A lysine, long and positively charged, stood near one edge of the site on our target, an anti-sigma factor antagonist from Virgisporangium. Beside it lay a largely helical surface of leucines, threonines and other small side chains.

The target's sequence was: MTVDPGTQLTVQPVGDDVVRVSGELDIRTCERLERMAGALVDNGHRVVLDLGELTFCDSTGLAVLVRLHKRAEAAGGTLVLRSPVPRVHNLLTLTGLTRLFRVE

The starting design, a 63-residue minibinder, was: MEEEEKKFLYNFAAHLAGVVDEEPHREALEELIKRKDLSFKEMAKELRKIIDKFIESLKEKKQ

Predicted starting complex, target first:
Amino acid sequence: MTVDPGTQLTVQPVGDDVVRVSGELDIRTCERLERMAGALVDNGHRVVLDLGELTFCDSTGLAVLVRLHKRAEAAGGTLVLRSPVPRVHNLLTLTGLTRLFRVE
Amino acid sequence: MEEEEKKFLYNFAAHLAGVVDEEPHREALEELIKRKDLSFKEMAKELRKIIDKFIESLKEKKQ
């Protein structure tokens, strides 16, 4: 049942260890991403987050991406950020996180 | 413009302090957010210094 459809995040598995993330990543939606992507990164594999349809990310969302990176590293795996749109990529540049994340 | 981006940096530093959890980096972030005298450029520079050290500490554990 959808009461407010304007700020949803969609997290869609689209292959082995590839997840497409669409919409807006913020305090209201970040738990969903962390839960779904976290389960994959904890397996210690190479996990790709396809960010091509992620149109907004706030400071909370960016912190969740760092936490997922740490979880992946702790499991012996790798987190890859694929195709971040310019708005999101600019946040990575602003914070210096381009050195942390594998971006393709 | 720069004030909104500076607010973003302070909020991110605060959230990141809970994420990195390693005491030297967490403490550095906590001290940074207490500094109210920084310009946007100075805040971004100091934050990136802390993040660089965090990243280097992760690489050292991997070697």

The binder met the target mainly through its first and third helices. Nothing was measured in a lab; every structure and outcome here was computed. Each variant was built on, and compared with, the best design up to that point, which I'll call the parent sequence.

Consider the binder edits valine 19 to isoleucine and isoleucine 51 to threonine, which together improved predicted binding. On the first helix, Ile19 covered the target's Ala63, Val66 and Arg67, as valine had. On the third, Thr51 stayed against the target's Leu97 and added hydrogen bonds to the backbone of Thr95 and Gly96. Either edit could have been responsible, and both entered the parent sequence.

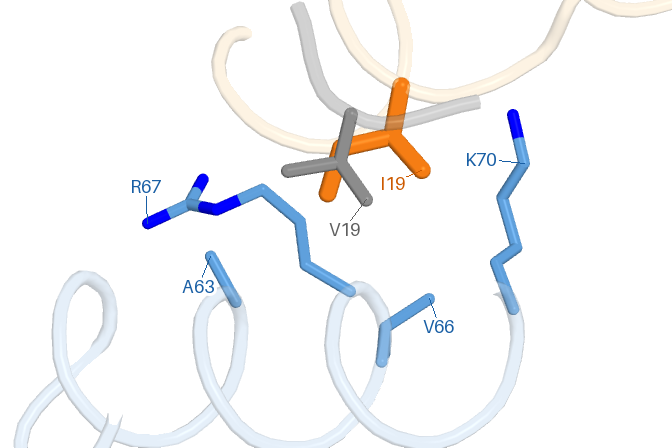
Valine 19 to isoleucine beside the target's Ala63, Val66, Arg67 and Lys70, with the old side chain gray, the new one orange and target residues blue. Only one of the repeated predictions is pictured each time, with dashes for its possible hydrogen bonds; some don't hold up in repeat predictions, and the text doesn't count them.

Per the model, asparagine 11 to tyrosine with leucine 47 to glutamate probably impaired recognition severely. The binder's Asn11 had only grazed the target's Ser59, while Leu47 had rested on Thr95. The variant could not be placed reliably, so any blame on tyrosine's bulk or a buried charge remained a guess. Both edits were dropped.

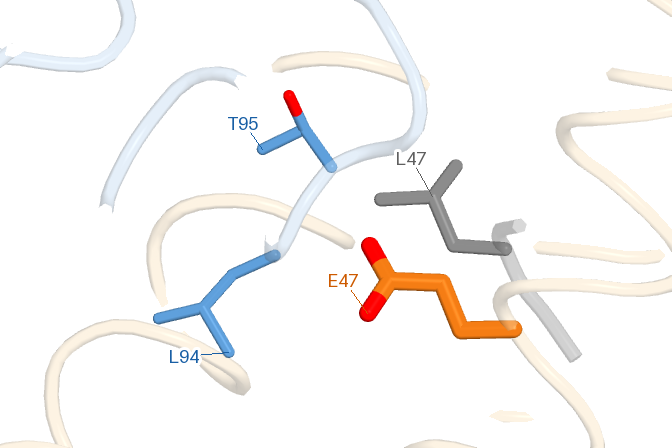
Leucine 47 to glutamate near the target's Leu94 and Thr95.

After asparagine 11 to serine and aspartate 21 to glutamate, computed affinity was about the same. Ser11 gained a hydrogen bond to the target's Ser59, but binder loop position 21 lost its salt bridge to Lys70, and the binder's Glu56 lost one to Arg99. The parent sequence stood.

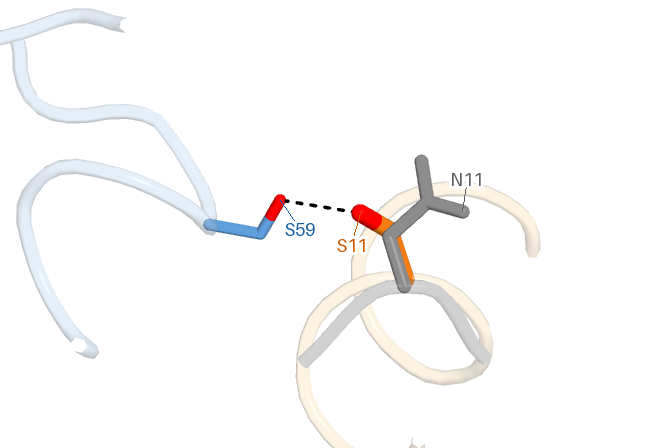
Asparagine 11 to serine beside the target's Ser59.

According to the prediction, threonine 51 to glutamine with glutamate 56 to aspartate made the binder far worse at holding the target, and both were discarded. Asp56 kept the salt bridge to the target's Arg99. Gln51 still bonded to the backbone of Thr95 but lost Gly96 and Leu97, and the binder's Arg48 stopped packing against Leu94 and Thr95. Glutamine may have been too long here, though it was not tested alone.

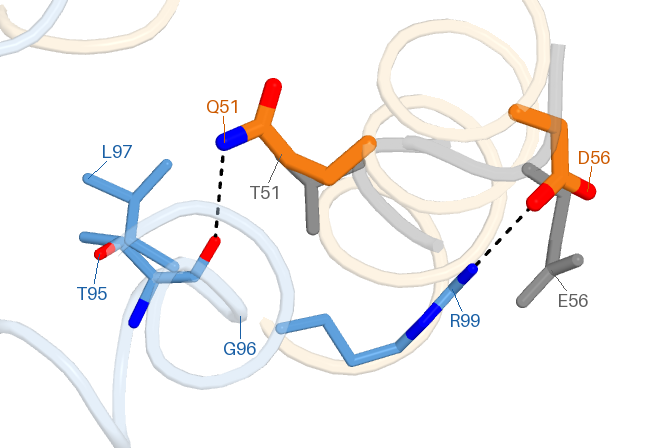
Threonine 51 to glutamine and glutamate 56 to aspartate, with the target's Thr95, Gly96, Leu97 and Arg99.

From what the model said, isoleucine 19 to lysine likely diminished binding a great deal. Lys19 lost the target's Val66 and a backbone hydrogen bond to Lys70, and brought positive charge close to Arg67. Poorer packing and repulsion were both plausible causes. Isoleucine stayed.

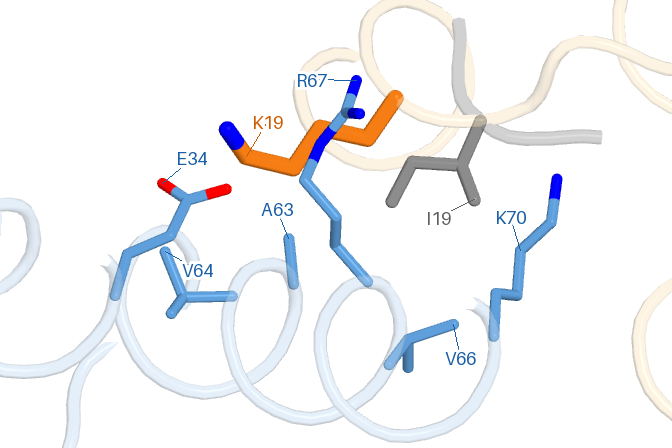
Isoleucine 19 to lysine among the target's Ala63, Val66, Arg67 and Lys70.

Take lysine 62 to asparagine, which left predicted binding essentially alone. At the binder's tail, lysine had no steady partner in the parent sequence, while asparagine formed a hydrogen bond to the target's Glu73. Such a peripheral bond probably offered little over bonding to water, and the edit was not kept.

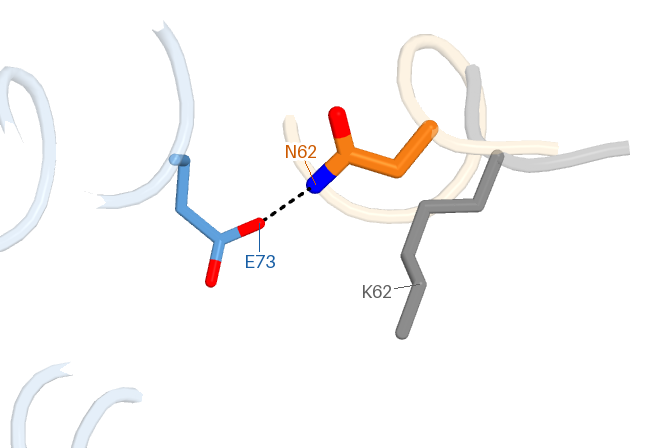
Lysine 62 to asparagine near the target's Glu73.

In the model, aspartate 52 to lysine probably left recognition intact. This third-helix charge reversal removed the salt bridges that the binder's Asp52 and Glu56 had made to the target's Arg99, suggesting that they contributed little. With nothing gained, aspartate remained.

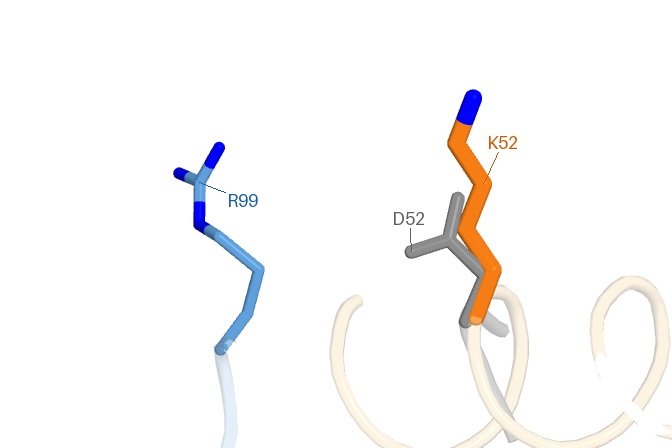
Aspartate 52 to lysine near the target's Arg99.

Following leucine 9 to proline and isoleucine 19 to threonine, expected affinity decreased. Pro9 gave up the target's Leu94, and the smaller, more polar Thr19 gave up Ala63 and Val66, although other binder residues picked up Leu94 and Ala63. Proline also tends to disrupt helices, so either edit could have hurt. Neither was retained.

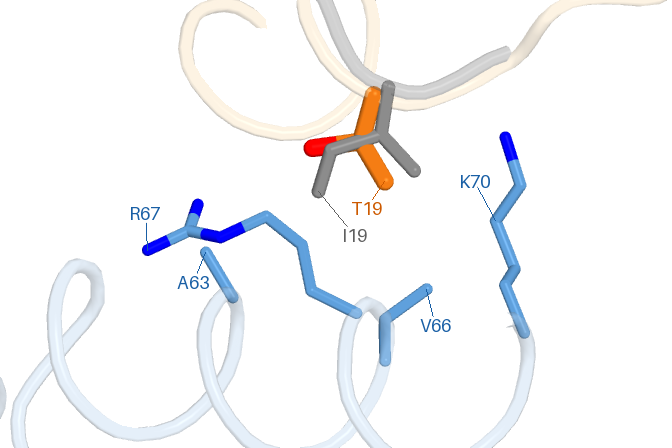
Isoleucine 19 to threonine beside the target's Ala63, Val66, Arg67 and Lys70.

By the prediction, leucine 9 to isoleucine made the binder no better or worse at holding the target. Both side chains lay against the target's Leu94, which the binder's Phe8 now also reached. Either hydrophobic shape seemed to serve, and leucine stayed.

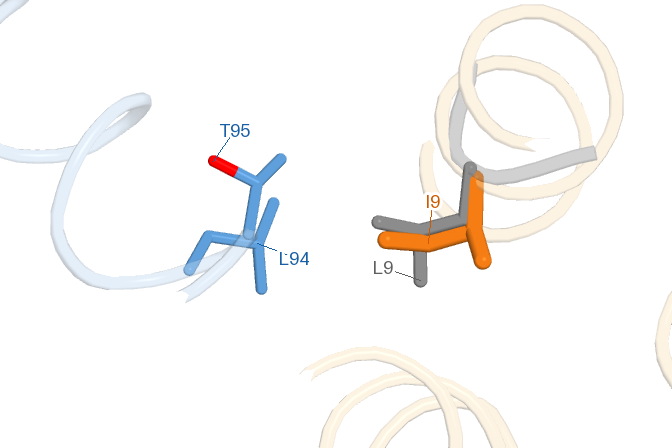
Leucine 9 to isoleucine beside the target's Leu94 and Thr95.

The model suggested that phenylalanine 12 to methionine with phenylalanine 40 to methionine had little effect on binding. Met12 kept the target's Leu62 and Thr95 but traded Val66 and Leu97 for Ser59 and Ala63, while Met40 only brushed Leu94. The binder's Phe8 and Leu16 made new contacts, perhaps compensating. Both phenylalanines remained in the parent sequence.

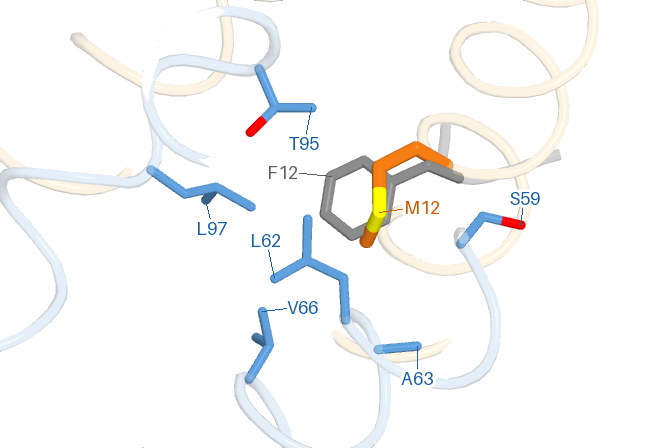
Phenylalanine 12 to methionine among the target's Leu62, Val66, Thr95 and Leu97.

Now consider phenylalanine 12 to tryptophan, which worsened predicted binding and was set aside. The larger ring kept all of phenylalanine's partners and added the target's Ser59 and Ala63. Yet the binder's Leu47 lost Thr95, and Arg48 lost both its packing and its hydrogen bond with Leu94. The extra bulk may have pushed the third helix away.

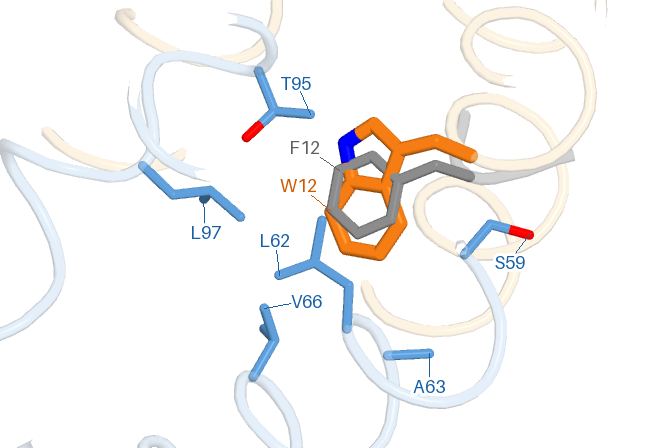
Phenylalanine 12 to tryptophan among the target's Leu62, Ala63, Val66, Thr95 and Leu97.

Per the model, aspartate 21 to glutamate, this time alone, probably left recognition as it was. The binder's loop again lost its salt bridge to the target's Lys70, so that pairing appeared dispensable. The parent sequence was unchanged.

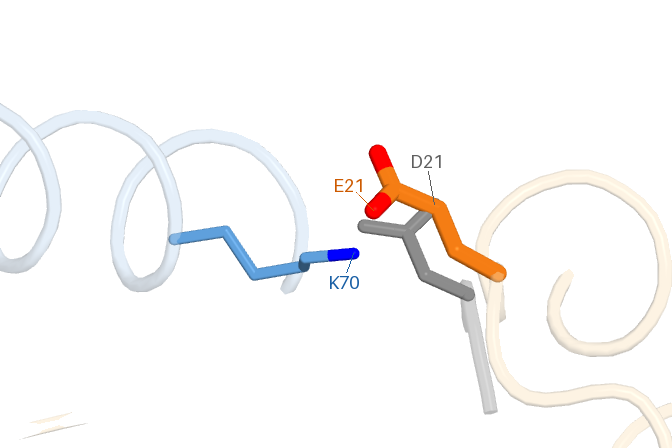
Aspartate 21 to glutamate near the target's Lys70.

With leucine 58 to glutamate, computed affinity increased. Late in the third helix, leucine had made only glancing contact with the target's His69 and Leu100. Glutamate formed a salt bridge to Lys70 and packed against Leu100, as the binder's Phe54 now did too. Its carbon stem and charged tip apparently suited this mixed surface, even though Ile19 lost its backbone bond to Lys70 and the binder's Lys61 came near that like charge. The edit joined the parent sequence.

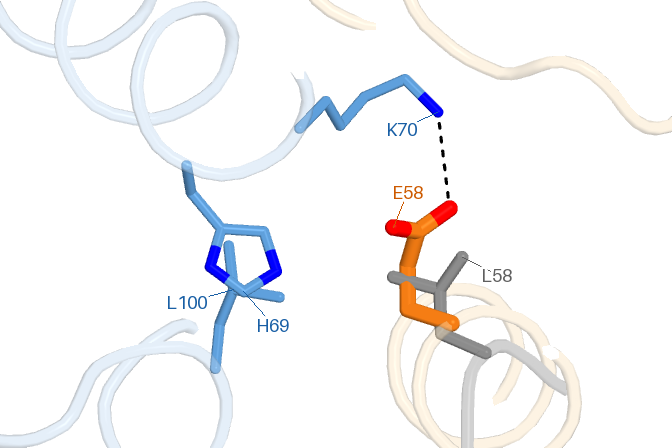
Leucine 58 to glutamate beside the target's His69, Lys70 and Leu100.

According to the prediction, phenylalanine 12 to arginine made the binder much worse at holding the target. Phenylalanine had nestled among the target's Leu62, Val66, Thr95 and Leu97, whereas the variant had no dependable placement. A charge was presumably costly in such a nonpolar spot, and the edit was dropped.

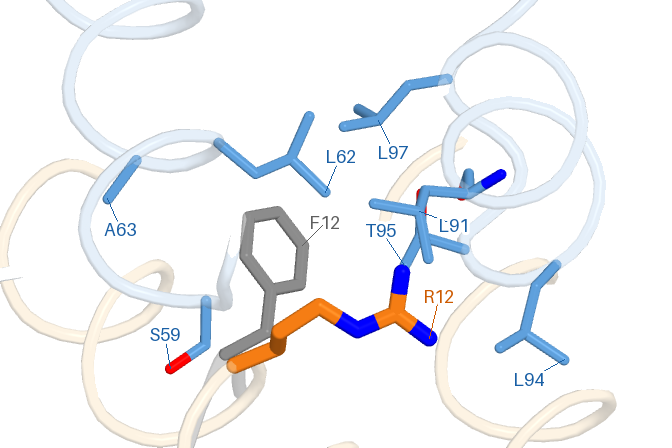
Phenylalanine 12 to arginine, laid onto the parent sequence's pose, near the target's Leu62, Thr95 and Leu97.

From what the model said, leucine 9 to methionine with isoleucine 19 to glutamate likely diminished binding sharply. Met9 still touched the target's Leu94. Glu19 gained a salt bridge to Arg67 but abandoned Ala63 and Val66, and the binder's Glu58 lost Lys70 and Leu100. Given the lysine and threonine variants, I suspected lost hydrophobic packing at position 19. Neither edit was kept.

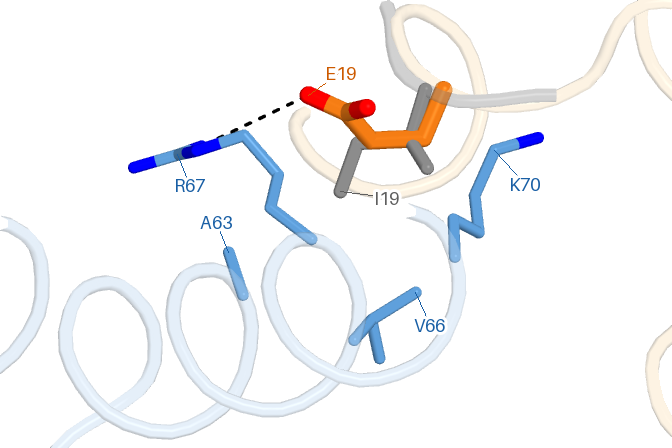
Isoleucine 19 to glutamate beside the target's Ala63, Val66, Arg67 and Lys70.

Take phenylalanine 8 to leucine, which left predicted binding about level. On the first helix, leucine met the same target residues, Asp58, Ser59 and Leu91, so an aromatic ring seemed unnecessary. Phenylalanine stayed nonetheless.

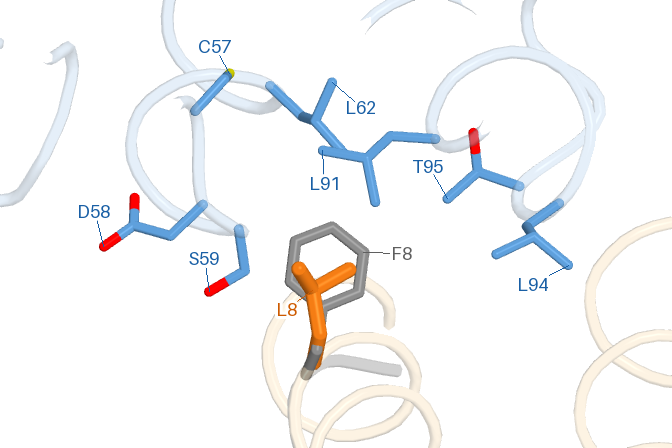
Phenylalanine 8 to leucine near the target's Asp58, Ser59 and Leu91.

In the model, lysine 53 to alanine probably left recognition intact. Neither side chain at this third-helix position made steady contact with the target, and the edit was not carried forward.

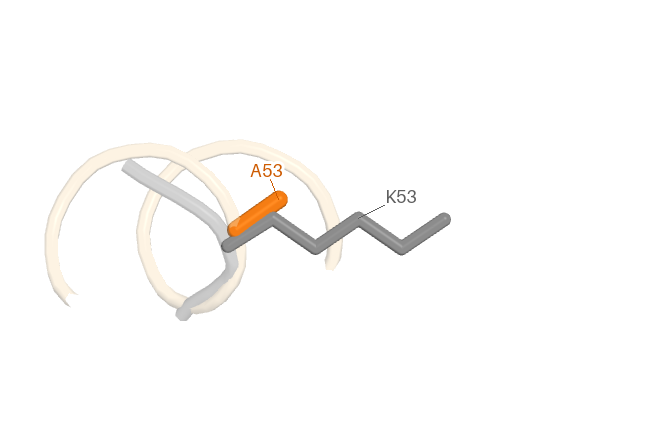
Lysine 53 to alanine, with no target residue close enough to be drawn.

The best design overall thus carried valine 19 to isoleucine, isoleucine 51 to threonine and leucine 58 to glutamate. It was predicted to bind far better than the starting design, with a confidently modelled interface.

Its sequence was: MEEEEKKFLYNFAAHLAGIVDEEPHREALEELIKRKDLSFKEMAKELRKITDKFIESEKEKKQ

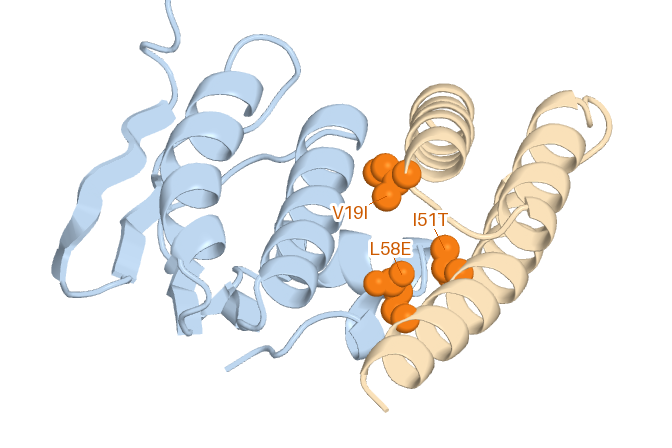
The final complex, with the target pale blue, the binder pale orange and the side chains that differ from the start as orange spheres.

So what did this target want? The predictions favored a hydrophobic face on the binder's first helix: phenylalanine or perhaps methionine at 12, against the target's Leu62 and Thr95, and isoleucine at 19, over Ala63 and Val66. Positions 8 and 9 accepted similar hydrophobic replacements, and the binder's His15, never edited, kept a hydrogen bond to the target's Thr60.

On the third helix, the favored design set Leu47, Arg48 and a small, hydrogen-bonding Thr51 against the target's stretch from Leu94 to Leu97, and Glu58 against its Lys70 and Leu100. Polar contacts from binder positions 21, 52, 56 and 62 seemed to matter little. The predictions argued against tryptophan or arginine at 12 and charged or polar side chains at 19. Less certainly, because they came only in pairs, they also disfavored proline at 9, tyrosine at 11, glutamate at 47 and glutamine at 51.